Side-chain choices in a minibinder for a CopG domain protein

The target is a ribbon-helix-helix CopG domain-containing protein from Clostridia. Its binding site combines strands bearing nonpolar side chains, neighboring loops, and a helix bearing arginines.

Target sequence: MKKKNEIWTVVTPQMHRRLKEYAEQNKIAATRAKMIMYILYNFHPKELLEDYTFRTKEGKMINIKVSDAELSYIENLAKKHNVTISRLLRNMVYTYFYTLDKGEIVSDLTDVNGEKV

Starting sequence of the 76-residue helical minibinder: SSEEEARDREKERLIARAKRFLAEGTITEDQFEMIEVLLHQADAEQLAHYKELVEGGLGPESLAIFDRLFREDAAQ

A model of the two together, with the target as the first chain:
Amino acid sequence: MKKKNEIWTVVTPQMHRRLKEYAEQNKIAATRAKMIMYILYNFHPKELLEDYTFRTKEGKMINIKVSDAELSYIENLAKKHNVTISRLLRNMVYTYFYTLDKGEIVSDLTDVNGEKV
Amino acid sequence: SSEEEARDREKERLIARAKRFLAEGTITEDQFEMIEVLLHQADAEQLAHYKELVEGGLGPESLAIFDRLFREDAAQ
């Protein structure tokens, strides 16, 4: 197997579980890595929020294999938000679920678009 | 326990040393985060190995070893 590009992030234990549970319940993705990629391609917030409860000591690692095209997209997105790749991934996940919990994102399973961010 | 406290102090010492490399620009913010996660989760055997890598100056070979170990741990 040819190893091209691997990126990673560290998330809270809560978010680590939620990524898997939400993706399965809504039939979005089979893995946490694929759920993160879904978020990166389909969620476009103006600003990234940071989870102030995050602590590296308790962090859960997620490794993601990406194509050259995906890496380029992610690097540009990280540059746009002025963050590293790990911080981009963590904050995108946090912001996605924060926004979803406020009811600003319409579920993938509905016809109605939520408020664009 | 006294052994756990000593191990925790060693971990904090090594994290602080890695943070100096970050401040000097020797490693990136993401590389520091990776090292910090691994140090926090290390058992005694792992800590001895990681100590050698950090005290050896975190050159390219040491960083590649950390990167490999981090990806292996995340795959579980």
């Amino acid at each position: 197997m040819k190893k091209k590009n691997e990126i990673w992030t560290v998330v809270t234990p809560q978010m680590h579980r939620r990524l898997k549970e939400y993706a399965e319940q809504n039939k979005i993705a089979a893995t946490r890595a694929k759920m993160i990629m879904y978020i990166l391609y389909n969620f476009h917030p103006k600003e990234l929020l940071e989870d102030y409860t995050f602590r590296t000591k308790e962090g859960k690692m997620i490794n993601i294999k990406v194509s050259d095209a995906e890496l380029s997209y992610i690097e540009n997105l990280a540059k746009k938000h002025n963050v590293t790749i790990s911080r981009l991934l963590r904050n995108m996940v946090y912001t996605y679920f924060y926004t979803l919990d406020k009811g600003e994102i319409v579920s993938d399973l509905t016809d109605v678009n939520g408020e664009k961010v | 326990s006294s052994e756990e406290e000593a191990r925790d102090r060693e971990k904090e010492r090594l994290i602080a040393r890695a943070k100096r490399f970050l401040a000097e620009g020797t490693i990136t913010e993401d590389q520091f985060e990776m090292i910090e996660v691994l140090l926090h989760q290390a058992d005694a055997e792992q800590l001895a190995h990681y100590k050698e890598l950090v005290e050896g100056g975190l050159g390219p070979e040491s960083l590649a070893i950390f990167d490999r170990l981090f990806r292996e741990d995340a795959a579980q």

All structures and binding effects described here are predictions, and none has been measured.

Initially, binder helix 2 runs across the site, with Glu29, Asp30 and Glu33 facing the target's Thr84 to Arg90 segment and Glu36, His40 and Gln41 facing its Thr56 to Gly59 loop. Binder helix 4 meets the target strands at Glu6, Trp8 and Met61. Each trial mutates the best design so far, called the incumbent.

Trial 1 is D73R. The variant's engagement with the target likely intensifies greatly, and it becomes the incumbent. In binder helix 4, Arg73 rests against target Met61 just as the aspartate does, while binder Gln41 gains hydrogen bonds to the backbone of target Thr56 and Lys57. Arginine's long aliphatic stem may be a better neighbor for methionine than a short carboxylate, although the added bonds to the loop could also contribute.

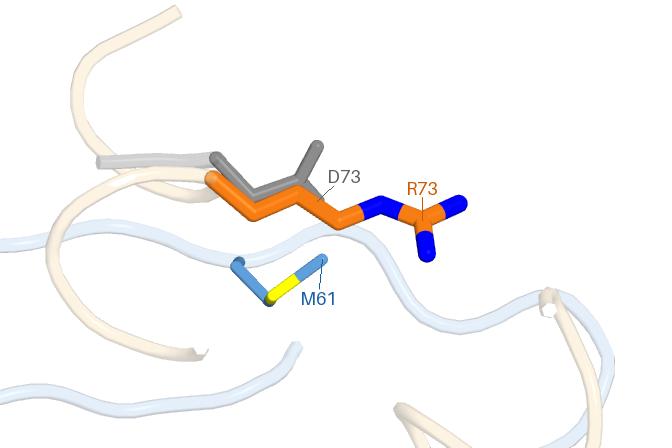
D73R beside target Met61, with the old side chain in gray, the new one in orange and target residues in blue. Here and below, any dashes link polar atoms that lie close in one sampled model; some don't hold up in repeat predictions, and the text doesn't count them.

Trial 2 is Q41R. Its predicted affinity comes out far behind the incumbent's, so Gln41 stays in binder helix 2. Either side chain hydrogen bonds to the backbone of target Thr56, Lys57 and Gly59. With arginine, however, binder Glu36 loses its hydrogen bond to target Thr56, and binder Val37 loses contact with target Val10. Fitting a longer residue against the same loop may displace the rest of the helix.

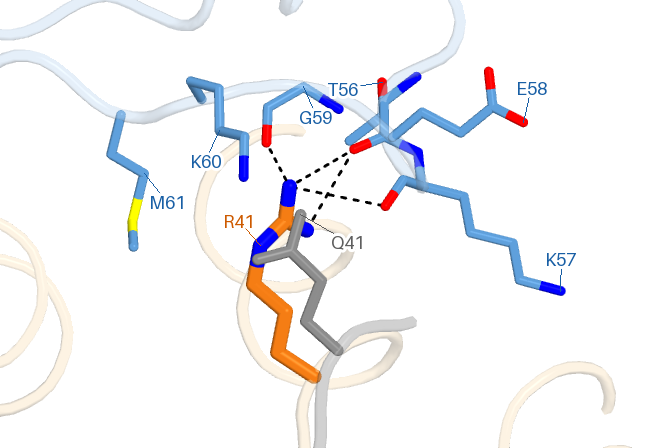
Q41R with the target segment from Thr56 to Met61.

Trial 3, F21H, presumably leaves the binder on par with the incumbent and is not adopted. Position 21 lies in binder helix 1, where neither ring makes lasting contact with the target, which probably explains the indifference.

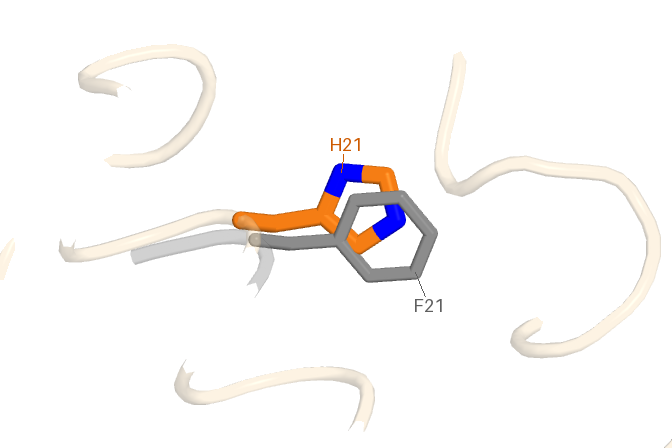
F21H, with no target residue near enough to draw.

Trial 4 is E29N+R71Y. Next to the incumbent, this variant is predicted to bind far worse, and it is discarded. In the incumbent, Glu29 of helix 2 touches target Thr84 and forms a salt bridge with target Arg87, while Arg71 of helix 4 pairs with target Glu6. The mutations remove both charges, but the variant cannot be placed reliably on the target, so its contacts are unknown. Neither mutation can be blamed separately.

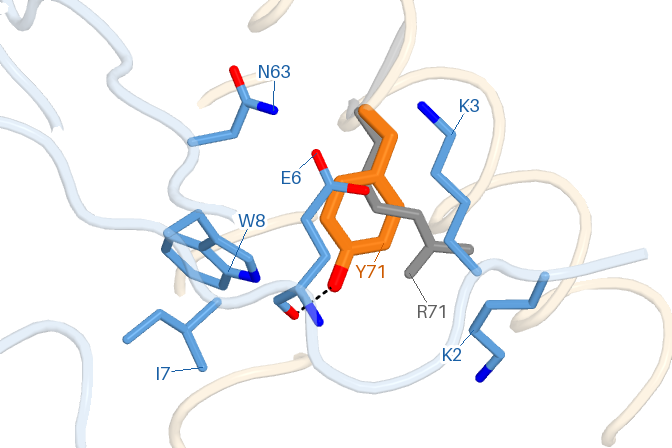
R71Y among target residues including Glu6, Trp8 and Asn63.

Trial 5 is E36D. Engagement likely fades, and the incumbent stands. Glu36 in binder helix 2 lies against target Thr56 and hydrogen bonds to it, whereas aspartate, with the same charge but one methylene fewer, scarcely reaches it. The salt bridge from binder Glu29 to target Arg87 also disappears, as does the bond from binder Asp30 to the backbone of target Ser86. Reach appears to matter here.

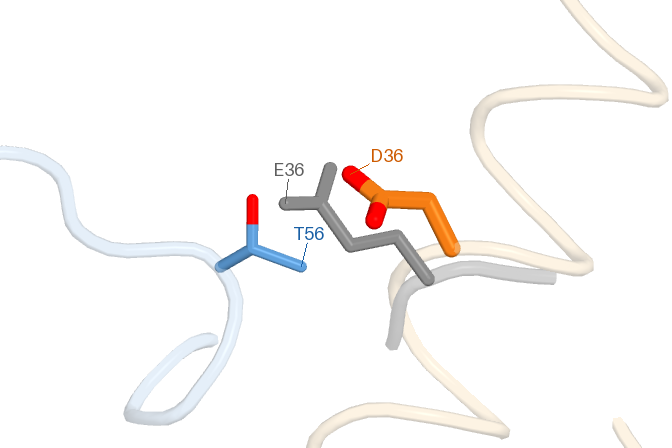
E36D beside target Thr56.

Trial 6 is E33Y. Its computed affinity falls far behind, and the mutation is dropped. Glu33 in binder helix 2 contacts the target's Trp8 and Val10, hydrogen bonds to its Ser86 and forms a salt bridge with its Arg90. The tyrosine variant has no dependable modelled position, but a bulky neutral ring is plausibly a poor substitute for a carboxylate between a hydroxyl and a positive charge.

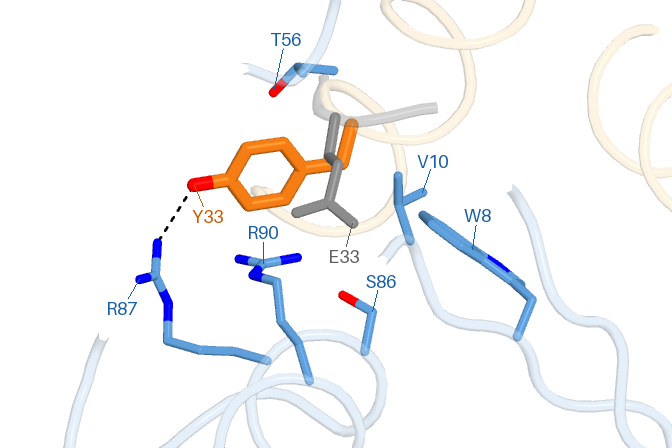
E33Y with target residues including Trp8, Val10, Ser86 and Arg90.

Trial 7, R71A, presumably makes the binder far superior to the incumbent, which it replaces. Binder Arg71 gives up its salt bridge with target Glu6, and the alanine only grazes target Asn63. Elsewhere, binder Leu38 gains contact with target Met61, binder Ala74 meets target Ile62, and binder Asp30 bonds to the backbone of target Ile85. Binder Glu33 leaves target Trp8, and binder Glu36 and Gln41 lose hydrogen bonds to target Thr56. Removing a long side chain may let the helices settle against the strands, a fit apparently worth more than the lost interactions.

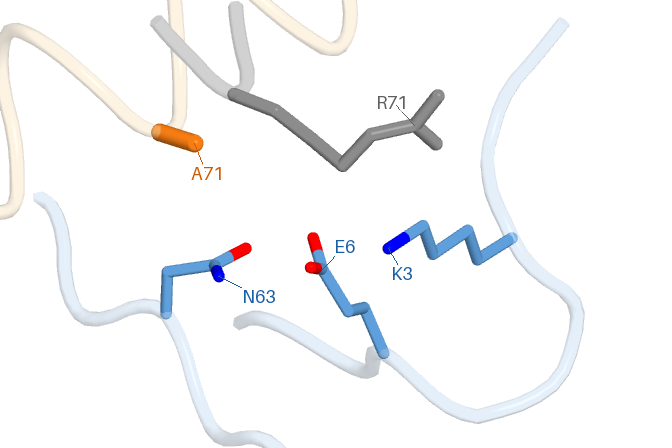
R71A near target Lys3, Glu6 and Asn63.

Trial 8 is F70W. The variant is expected to bind far worse than the incumbent and is set aside. Both rings, projecting from binder helix 4, contact target Trp8, Val10 and Met61. With tryptophan, binder Val37 and Leu38 lose target Met61, and binder Asp30 loses its bond to target Ile85, although binder Glu33 and Glu36 recover earlier contacts. The larger indole may wedge helix 2 out of position.

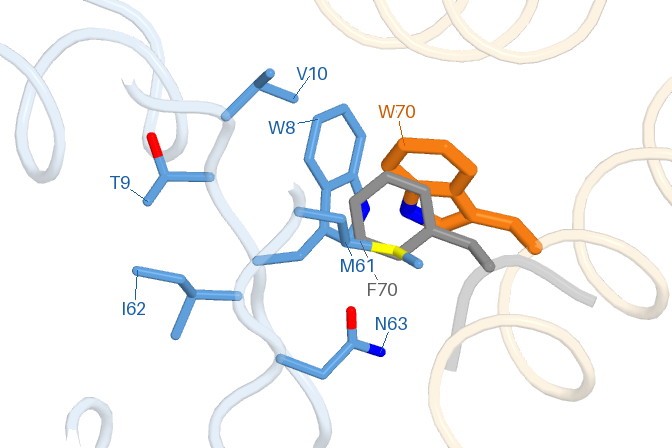
F70W with target strand residues including Trp8, Val10 and Met61.

Trial 9 is Q31M. Engagement likely remains steady, and the incumbent is retained. Either residue at this position in binder helix 2 merely brushes target Trp8, so the added nonpolar character probably finds little surface to bury.

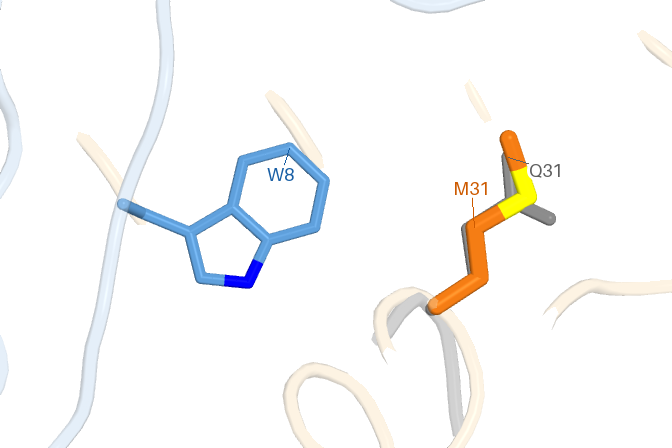
Q31M beside target Trp8.

Trial 10 is E33Q+F70V. Its predicted affinity comes out far behind, and neither mutation is kept. Glutamine removes the charge that binder Glu33 offers target Arg90, and valine removes the ring that binder Phe70 lays against target Trp8, Val10 and Met61. Either loss could be costly, but they are tested together, and no trustworthy arrangement of the complex emerges.

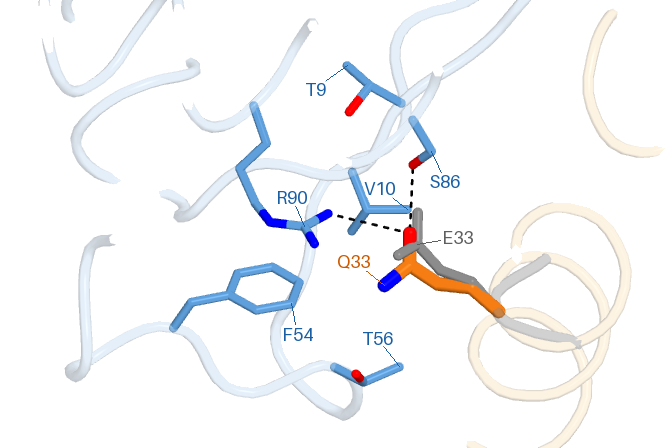
E33Q with target residues including Val10, Ser86 and Arg90.

Trial 11, F70M, presumably makes the binder far inferior to the incumbent and is rejected. Methionine keeps contact with target Trp8 and Met61 but misses Val10. Binder Glu29 loses its salt bridge with target Arg87, and binder Asp30 loses hydrogen bonds to target Thr84 and Ser86, while new contacts from binder Glu33 and Gln41 seem not to compensate. Together with the tryptophan result, this suggests that the patch needs the size and shape of phenylalanine as well as its hydrophobicity.

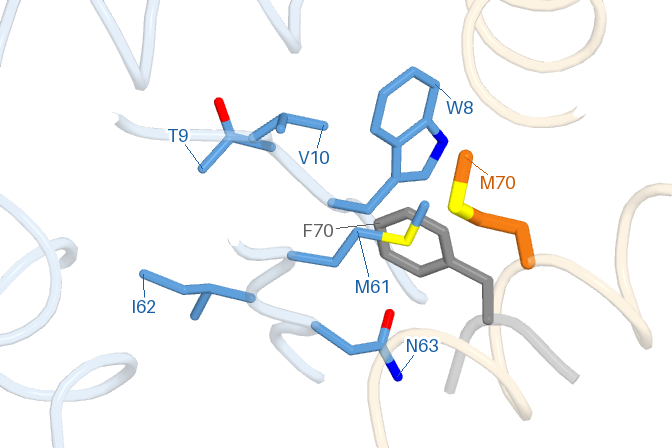
F70M with target residues including Trp8, Val10 and Met61.

Trial 12 is A64V. The variant is modelled to bind about as well as the incumbent, which stays. Neither side chain at this position in binder helix 4 holds a contact with the target. Binder His40 slips away from target Thr56 at no evident cost.

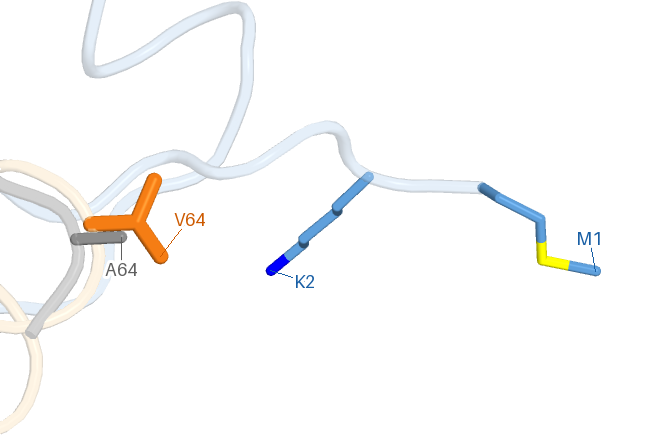
A64V near target Met1 and Lys2.

Trial 13 applies E33Y to the incumbent that now carries Ala71. Engagement likely fades sharply, so binder Glu33 remains. This time the contacts can be read: tyrosine lies against target Trp8, Val10, Phe54 and Ser86 and hydrogen bonds to target Arg90, and binder Asp30 and Gln41 add contacts. Lost are the glutamate's hydrogen bond to Ser86, its salt bridge with Arg90, and the bridge from binder Glu29 to target Arg87. Extra packing apparently cannot replace charge pairing at this basic helix.

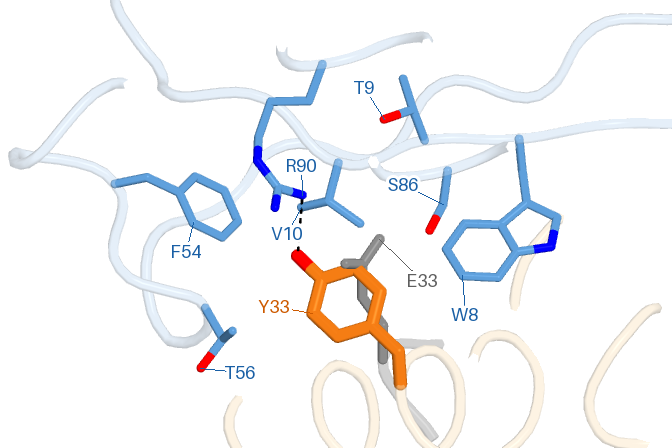
E33Y with target residues including Trp8, Val10, Phe54, Ser86 and Arg90.

Trial 14 is D8E+D67K. Next to the incumbent, the variant is predicted to bind better, and both mutations are carried forward. In binder helix 1, Asp8 has no regular partner, whereas Glu8 reaches target Lys57 to form a salt bridge. In helix 4, Asp67 only skims target Trp8, whereas Lys67 lies against both Trp8 and Glu6 of the target. Binder Asp30 and Gln31 also gain contacts with Trp8, and binder Ala71 with target Asn63, while some packing on target Thr84 and Thr56 is lost. Lysine plausibly suits an aromatic ring beside an acid, but this trial does not separate the two mutations.

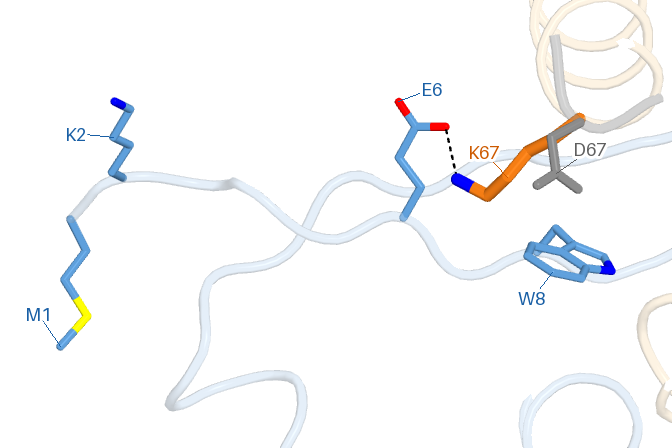
D67K with target Met1, Lys2, Glu6 and Trp8.

Trial 15 is E3D+A74S. Its computed affinity comes out about even, leaving the incumbent in place. Position 3 in binder helix 1 has no persistent target contact in either form. In helix 4, Ser74 preserves alanine's packing against target Met61, Ile62 and Asn63 and adds hydrogen bonds to the backbone of Met61 and Asn63. Binder Phe70 also reaches Asn63. The new bonds may only repay the cost of stripping water from the hydroxyl.

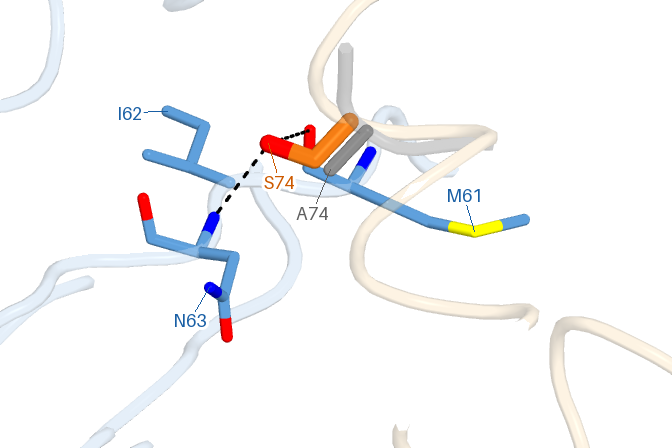
A74S beside target Met61, Ile62 and Asn63.

Trial 16, E8R, presumably leaves binding on par with the incumbent and is not adopted. Binder Arg8 finds no stable partner, so the salt bridge with target Lys57 is gone. That bridge therefore seems dispensable, which points indirectly to D67K as the more useful mutation in trial 14.

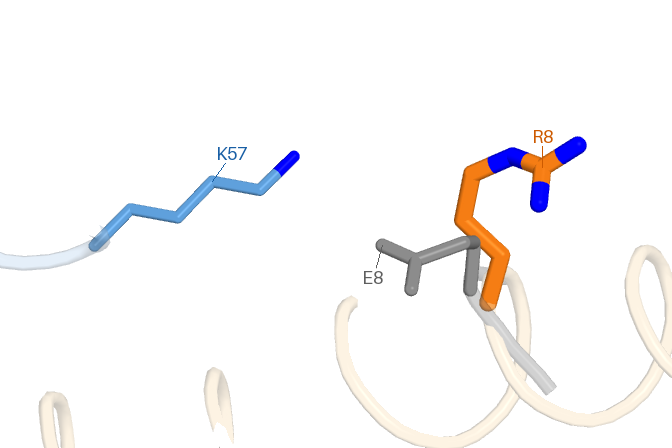
E8R near target Lys57.

The best design overall is D8E+D67K+R71A+D73R. It has a confidently modelled interface and is predicted to bind far better than the start.

Final sequence: SSEEEAREREKERLIARAKRFLAEGTITEDQFEMIEVLLHQADAEQLAHYKELVEGGLGPESLAIFKRLFAERAAQ

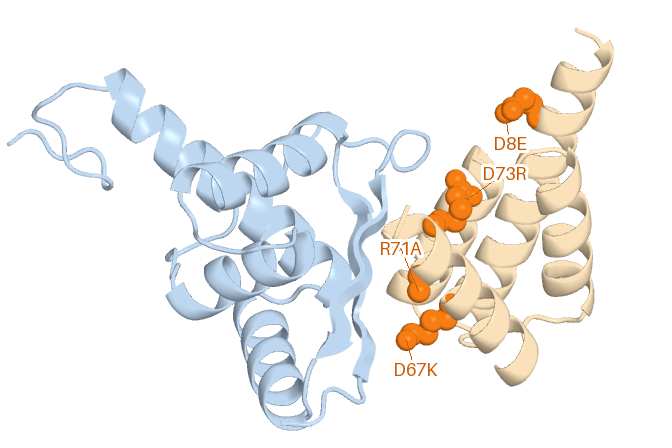
The whole final complex, with the target in pale blue, the binder in pale orange and side chains that differ from the start as orange spheres.

The predictions favor a binder whose helix 2 presents acids to the target's Thr84 to Arg90 segment, with the clearest evidence for Glu33 and supporting contacts from Glu29 and Asp30. Along the target loop, they favor the reach of binder Glu36 over aspartate and binder Gln41 over arginine. The target's Trp8, Val10 and Met61 call for nonpolar cover, supplied by binder Phe70 with Met34, Val37 and Leu38.

On binder helix 4, the predictions prefer arginine to aspartate at 73, a small residue at 71 and probably lysine at 67. The substitutions tried at binder positions 21, 31 and 64 make little computed difference, and an additional hydrogen bond or salt bridge does not by itself promise a gain. The changes to avoid are trading the charge at 33 for bulk, shortening 36, lengthening 41, and replacing the phenyl ring at 70 with a larger or more flexible side chain.